# Designing a minibinder against TsaE

The target is the tRNA threonylcarbamoyladenosine biosynthesis protein TsaE from Alphaproteobacteria.

Target sequence: MTTPPLTFSLPDAAATETLGARLGSVLKPGDIVLLHGDLGMGKTTLARGMIAALCGVTDAPSPTYTLVQSYDTESGDWLLHADLYRIEDEGELEELGLDDAFDDAICLIEWPDRLGRYLPSRRLDLHLVQDGAQRIAQIHPVGDWGGRLANV

Starting binder sequence: SVRHIMRFLLKQFAKDKDSVEKIVEKMKKKFELILKVTNLGDEEEELRKNFEESVDALREGKSIEELIEEYRRR

Predicted complex (target, then binder):
Amino acid sequence: MTTPPLTFSLPDAAATETLGARLGSVLKPGDIVLLHGDLGMGKTTLARGMIAALCGVTDAPSPTYTLVQSYDTESGDWLLHADLYRIEDEGELEELGLDDAFDDAICLIEWPDRLGRYLPSRRLDLHLVQDGAQRIAQIHPVGDWGGRLANV
Amino acid sequence: SVRHIMRFLLKQFAKDKDSVEKIVEKMKKKFELILKVTNLGDEEEELRKNFEESVDALREGKSIEELIEEYRRR
């Protein structure tokens, strides 16, 4: 049985960071969060909430131009925040070794459409969409998440 | 900072059991692709220096794990 989709109203940036913190609190190495949404929808704000909760870092920079930002969580695990906007084909992902990190790190991935055939079979698909004057986060768990999202 | 990029690169080889020279060969290929897909501006020179220093250190007997630790601390 699959976990049903979750929907959250995000009236402002603070709500987005709070959702990020709540999601961060349940993530473990090997968990992959795919951040979908157009430019300016709050993908990096959401990622910052997760990173703050997991790593204690409050001003995480966007990885759009650096490809990746690497962090140590407070429990000593590896967190990778990646932006795939500049990746032109999926062969580059394999050569960069990004897919190899999926087993070992908590991965927060912006612009995940570039993953192609390397799309993980177990992941969270998180869509930030505009709904009138506010944003909505729609979280589609793919694969086995058990009860881990129950209190998000 | 470019330290995050070096950590990403080095972590991929933490369990690699090949010879140092084979690991260096693989690292150079990935490094060139990293440069292709990033836009670092003035920080590219720093990244190149970090990479060259890491290669030199590996050839002198430092472990991948030691290098990862050095790039973690800041």

Every structure and binding outcome here comes from computational prediction, not from measurement.

## The binder's first two helices

Trial 1. What happens when the binder takes three substitutions: histidine 4 to tyrosine, phenylalanine 8 to valine and valine 37 to serine?

Prediction: The variant scores far below the parent sequence, the best design so far, which stays in place until a variant outscores it. No reliable bound structure emerges. In the parent, binder His4 hydrogen-bonds to target Gln69 and Ser70, Phe8 rests against target Val68, Leu80 and Leu98, and Val37 meets target Ile87 and Leu96. Shrinking two hydrophobic side chains may leave those surfaces poorly covered.

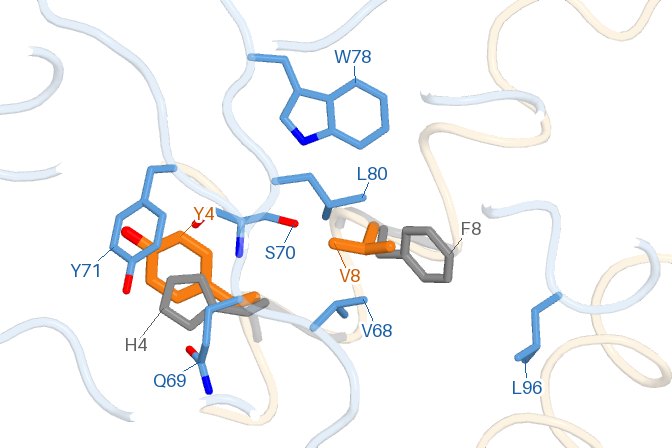
Histidine 4 to tyrosine and phenylalanine 8 to valine, overlaid on the parent's pose near target Val68, Ser70 and Leu80, with old side chains gray, new ones orange and target residues blue. The close-ups each come from a single predicted structure, whose polar contacts are dashed; the text goes by what most predictions agree on, which may be fewer bonds.

Trial 2. How does the binder fare with lysine 11 to tyrosine, lysine 30 to glutamate and leucine 40 to valine?

Prediction: It scores far below the parent, without a dependable pose. Binder Lys11 originally lies on target Trp78, Leu40 touches target Thr66, and Lys30 hydrogen-bonds to the backbone of target Glu95. Glutamate cannot donate that bond and may be repelled by this acidic region.

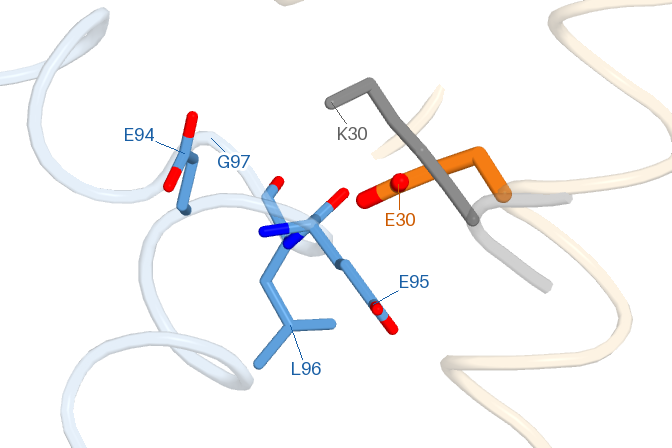
Lysine 30 to glutamate beside target Glu94, Glu95 and Leu96.

Trial 3. What about phenylalanine 8 to isoleucine, lysine 30 to valine and leucine 33 to aspartate?

Prediction: This variant lands far below the parent, and its placement is uncertain. Binder Leu33 normally nestles among target Glu92, Glu95 and Leu96, where aspartate would exchange hydrophobic contact for likely charge repulsion. Losing the ring at position 8 may also contribute.

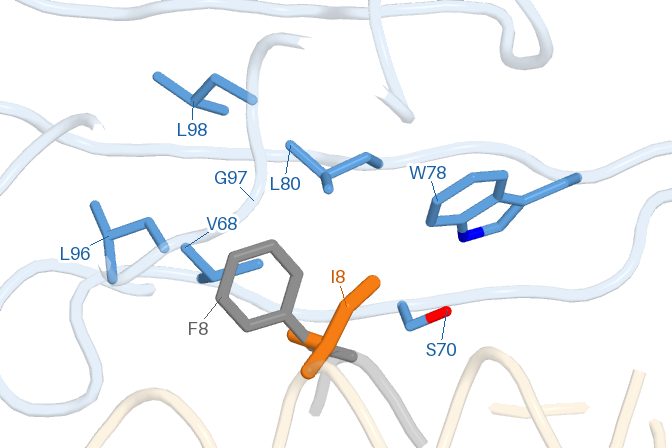
Phenylalanine 8 to isoleucine among target Val68, Leu80 and Leu98.

Trial 4. What follows from serine 1 to lysine, lysine 30 to alanine and arginine 72 to tyrosine?

Prediction: The result scores below the parent. The binder shifts, with Lys1 touching target Thr66 and Ala30 settling on target Leu96. Tyrosine cannot maintain the salt bridge from binder Arg72 to target Asp72, and binder Leu33 and Val37 each lose a contact. These losses may outweigh the gains, which include a bridge from binder Lys15 to target Asp104.

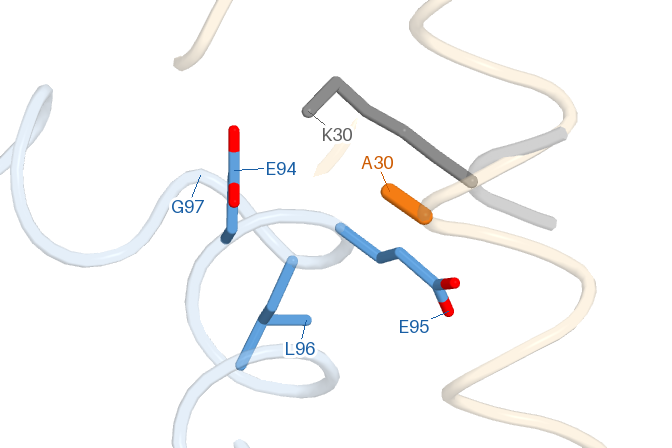
Lysine 30 to alanine near target Glu95 and Leu96.

Trial 5. How does the binder respond to phenylalanine 8 to proline and leucine 40 to valine?

Prediction: It scores far below the parent, and no convincing complex forms. Proline removes the ring that covers target Val68, Leu80 and Leu98, and it tends to break helices. That is a plausible cause, although the substitution at position 40 is not tested separately.

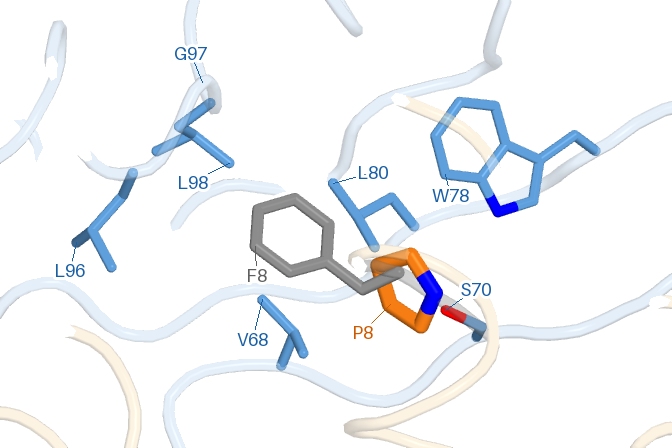
Phenylalanine 8 to proline, overlaid on the parent's pose near target Val68, Leu80 and Leu98.

Trial 6. Where do glutamine 12 to arginine, lysine 30 to alanine and glutamate 60 to serine leave the design?

Prediction: The variant scores above the parent and replaces it, carrying all three substitutions forward. Binder Arg12 keeps glutamine's hydrogen bond to the backbone of target Leu96, adds one to Gly97 and forms a salt bridge with Asp100. Binder Ala30 sits against target Leu96 and makes a backbone hydrogen bond with Glu95, while binder Ser60 has no lasting contact. A positive charge seems well suited to this acidic edge, but the credit cannot be divided.

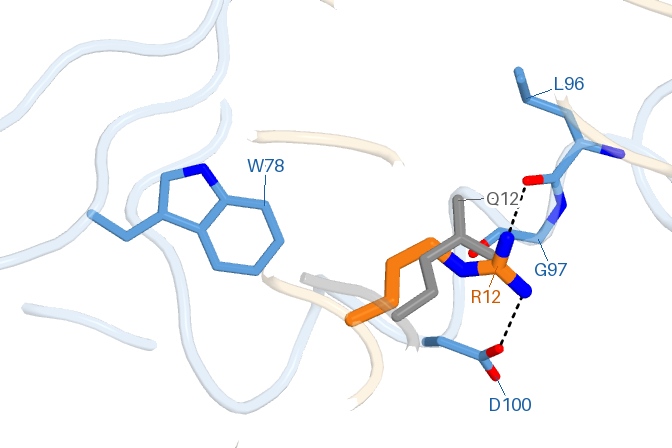
Glutamine 12 to arginine beside target Leu96, Gly97 and Asp100.

## The target's strand and neighboring loops

Trial 7. What is the effect of histidine 4 to alanine, valine 37 to tryptophan and arginine 72 to tyrosine?

Prediction: Together they score below the parent. Binder Ala4 keeps a backbone bond to target Ser70 but lacks histidine's side-chain hydrogen bonds, and Tyr72 gives up the bridge to target Asp72. Binder Trp37 reaches target Arg86, Glu88 and Glu92, which is apparently not enough to compensate.

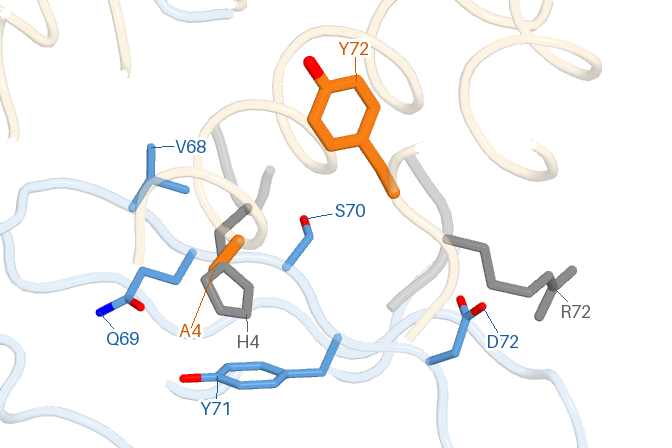
Histidine 4 to alanine and arginine 72 to tyrosine along target Gln69, Ser70, Tyr71 and Asp72.

Trial 8. What comes of arginine 7 to leucine, valine 37 to asparagine and tyrosine 71 to phenylalanine?

Prediction: This combination scores above the parent, and all three substitutions enter the new parent sequence. Binder Asn37 rests on target Arg86, which valine only grazes, and binder Ile34 gains contact with target Val68. However, binder Leu7 forfeits a salt bridge to target Asp72, and Phe71 has no stable contact. The contacts only partly explain the gain.

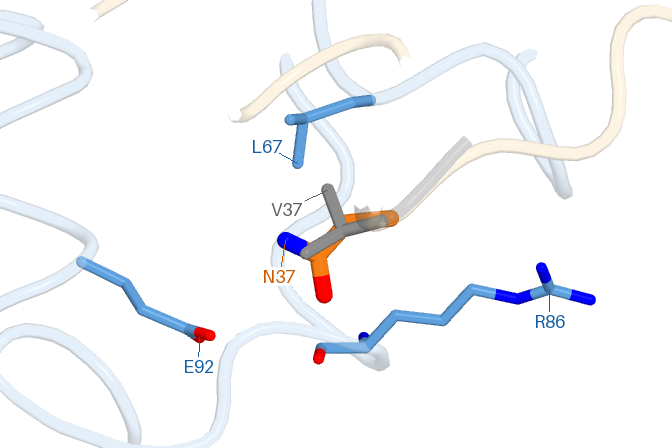
Valine 37 to asparagine near target Leu67, Arg86 and Glu92.

Trial 9. How do valine 2 to histidine, asparagine 37 to valine and isoleucine 64 to proline compare?

Prediction: They score below the parent. Binder position 37 trades its contact with target Arg86 for one with Leu67. Positions 2 and 64 make no lasting target contact before or after, but proline could disturb the binder's fourth helix, so this is no clean test of asparagine.

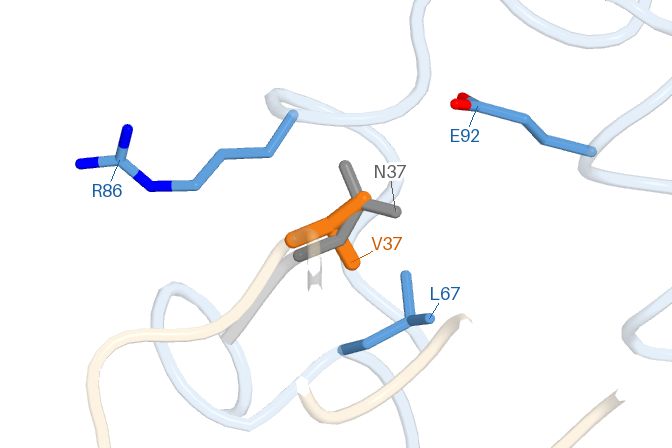
Asparagine 37 to valine near target Leu67 and Arg86.

Trial 10. What happens with histidine 4 to tyrosine, isoleucine 5 to glutamine and leucine 33 to aspartate?

Prediction: The design falls far below the parent, with no trustworthy pose. In the parent, binder His4 lies along target Gln69, Ser70 and Tyr71, while Ile5 only brushes the target. Tyrosine may crowd that strand, and aspartate again brings negative charge toward target Glu92 and Glu95.

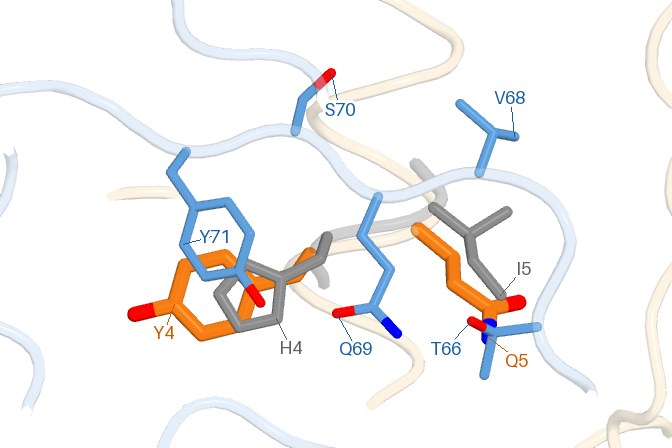
Histidine 4 to tyrosine and isoleucine 5 to glutamine, overlaid on the parent's pose near target Thr66, Gln69 and Ser70.

Trial 11. What do arginine 12 to serine, threonine 38 to isoleucine and arginine 72 to asparagine do?

Prediction: The variant scores far below the parent. Binder Ser12 appears too short to keep the bonds to target Leu96 and Asp100, and Asn72 offers target Asp72 a hydrogen bond in place of a salt bridge. Binder Ile38 adds target Leu67 to its contacts with Tyr65 and Thr66, so the two arginine substitutions are the likelier cause.

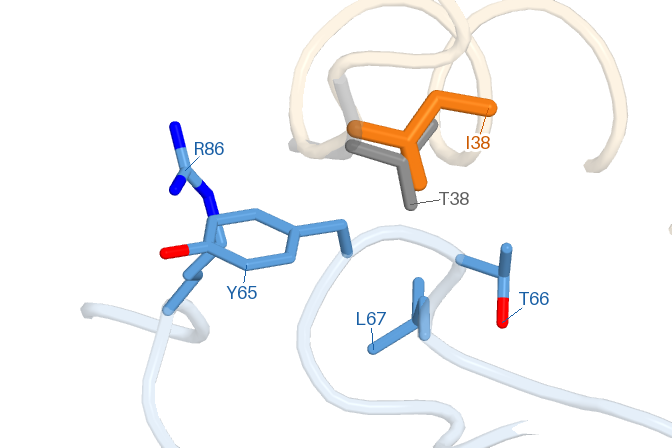
Threonine 38 to isoleucine beside target Tyr65, Thr66 and Leu67.

Trial 12. And lysine 11 to histidine with threonine 38 to isoleucine?

Prediction: The pair scores below the parent. Binder His11 stays on target Trp78, but lysine's salt bridge to target Asp72 becomes a hydrogen bond. Binder Ile38 touches the same target residues as threonine, Tyr65 and Thr66, which suggests that the lost charge matters more.

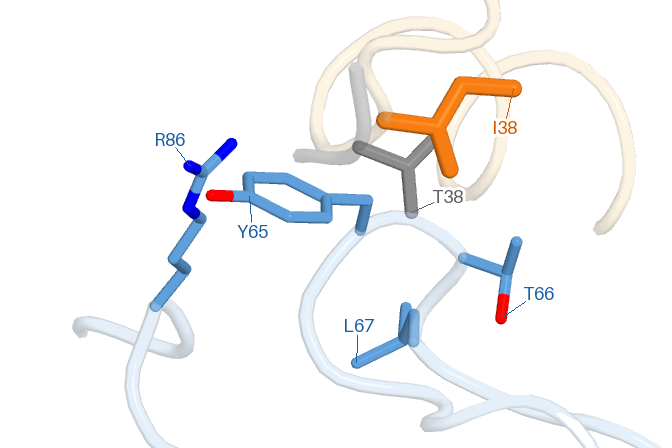
Threonine 38 to isoleucine against target Tyr65 and Thr66.

## Around target Leu96 and Asp100

Trial 13. How does the binder handle phenylalanine 8 to leucine, leucine 33 to lysine and isoleucine 34 to glutamine?

Prediction: It scores far below the parent and cannot be placed reliably. All three original binder residues touch target Leu96, and Phe8 and Ile34 also share target Val68. Making this cluster smaller at one position and polar at two probably undermines it, even though lysine might suit the nearby glutamates.

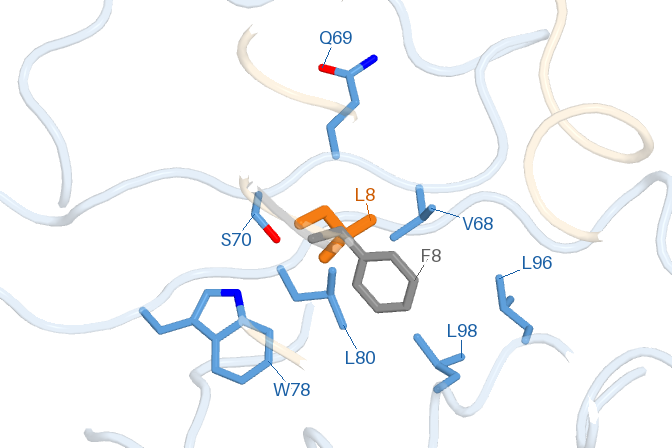
Phenylalanine 8 to leucine, overlaid on the parent's pose among target Val68, Leu80 and Leu96.

Trial 14. What results from serine 1 to threonine, lysine 11 to tryptophan and arginine 12 to histidine?

Prediction: The variant comes in below the parent. Binder Trp11 and His12 still touch target Trp78 and Gly97, respectively, but the salt bridges to target Asp72 and Asp100 disappear, as does the bond to the Leu96 backbone. Binder Thr1 makes only glancing contact. A new bridge from binder Arg3 to target Asp59 seems insufficient to offset this.

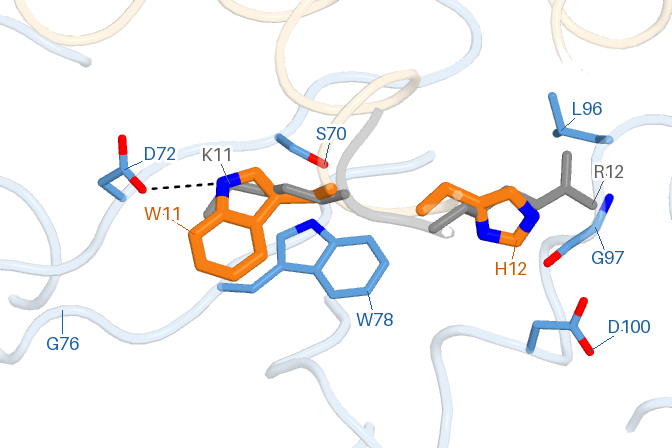
Arginine 12 to histidine and lysine 11 to tryptophan near target Asp72, Trp78 and Asp100.

Trial 15. Where does the design stand after arginine 12 to isoleucine, lysine 15 to histidine and arginine 72 to histidine?

Prediction: It scores about level with the parent, which is retained. Salt bridges to target Asp100, Asp104 and Asp72 go. However, binder Ile12 spreads over target Trp78, Gly97, Asp100 and Ala101, and binder His72 hydrogen-bonds to target Asp72. Close packing and new hydrogen bonds can apparently stand in for charge here.

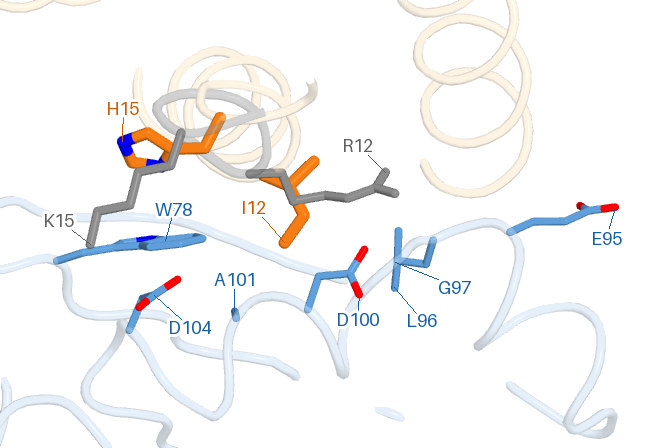
Arginine 12 to isoleucine and lysine 15 to histidine near target Trp78, Asp100 and Asp104.

Trial 16. What about arginine 12 to methionine, alanine 30 to glutamate and asparagine 39 to histidine?

Prediction: This set scores far below the parent and yields no credible pose. Binder Asn39 normally makes a backbone bond with target Tyr65, and Ala30 fits against target Leu96. Since a hydrophobic residue at position 12 is tolerated in trial 15, suspicion falls more on glutamate, which would sit near target Glu95 as in trial 2.

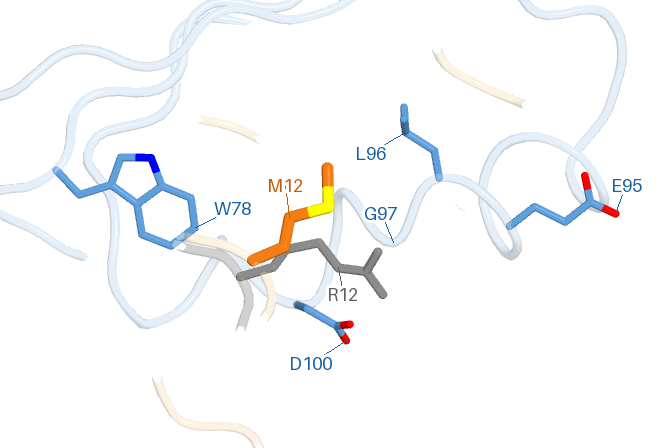
Arginine 12 to methionine, overlaid on the parent's pose near target Trp78, Gly97 and Asp100.

## The binder's second helix and following loop

Trial 17. What do threonine 38 to isoleucine and leucine 40 to arginine bring?

Prediction: The variant scores far above the parent and becomes the new parent sequence, with both substitutions. Binder Ile38 takes over from Asn39 the backbone hydrogen bond to target Tyr65. Binder Phe8, Lys29 and Asn37 gain contacts with target Leu98, Glu95 and Leu67, respectively. Position 40 has no stable target contact before or after. Because Ile38 also appears in two lower-scoring variants, the benefit may depend on Arg40 helping to reshape the loop, though the contacts do not show how.

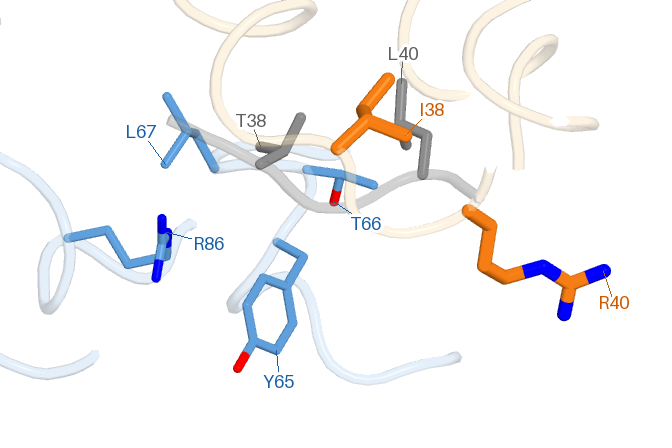
Threonine 38 to isoleucine and leucine 40 to arginine near target Tyr65, Thr66 and Leu67.

Trial 18. How do leucine 7 to tyrosine and leucine 33 to histidine fare?

Prediction: They score far below the parent, leaving the pose unresolved. Binder Leu7 only skims target Ser70, whereas Leu33 fits among target Leu67, Glu92 and Leu96. A polar ring probably suits that spot poorly, consistent with the aspartate and lysine variants, though Tyr7 may contribute.

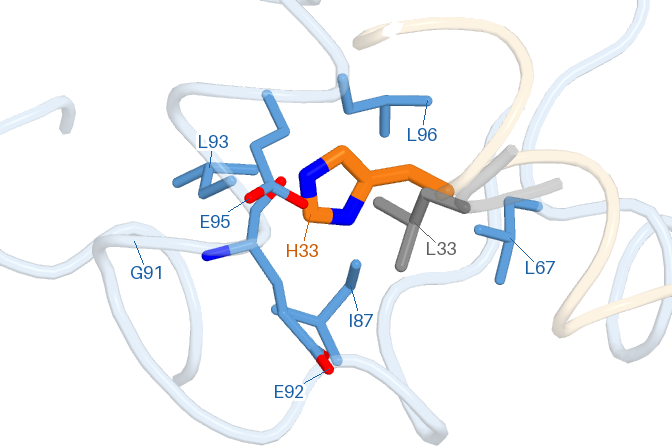
Leucine 33 to histidine, overlaid on the parent's pose among target Leu67, Glu92 and Leu96.

## What this target wants from a binder

The best design overall comes from trial 17. It scores far above the starting binder and has a confidently predicted interface.

Final binder sequence: SVRHIMLFLLKRFAKDKDSVEKIVEKMKKAFELILKNINRGDEEEELRKNFEESVDALRSGKSIEELIEEFRRR

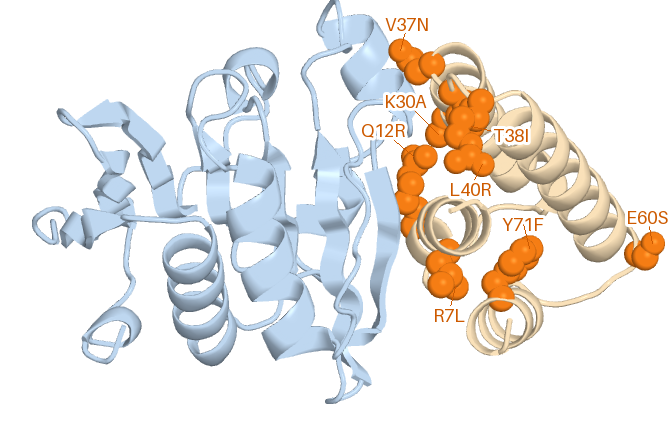
The final complex, with the target pale blue, the binder pale orange and side chains that differ from the start shown as orange spheres.

The substitutions come in groups, so these preferences are inferences. The predictions favor a hydrophobic center, with binder Phe8 covering target Val68, Leu80, Leu96 and Leu98, and binder Leu33 and Ile34 meeting target Leu67 and Leu96. A small alanine fits at binder position 30.

Around that center, they favor positive binder residues facing target acids: Lys11 and Arg72 with Asp72, Arg12 with Asp100, Lys15 with Asp104, and Lys36 with Glu92. Not every bridge is essential, and isoleucine is a plausible alternative at position 12. At the edges, they favor binder His4 along target Gln69 to Tyr71, binder Asn37 hydrogen-bonded to target Arg86, and the Ile38 and Arg40 pairing in the loop by target Tyr65.

The predictions argue against smaller side chains at binder position 8, polar or charged ones at 33, glutamate at 30, and tyrosine at 4 or 72.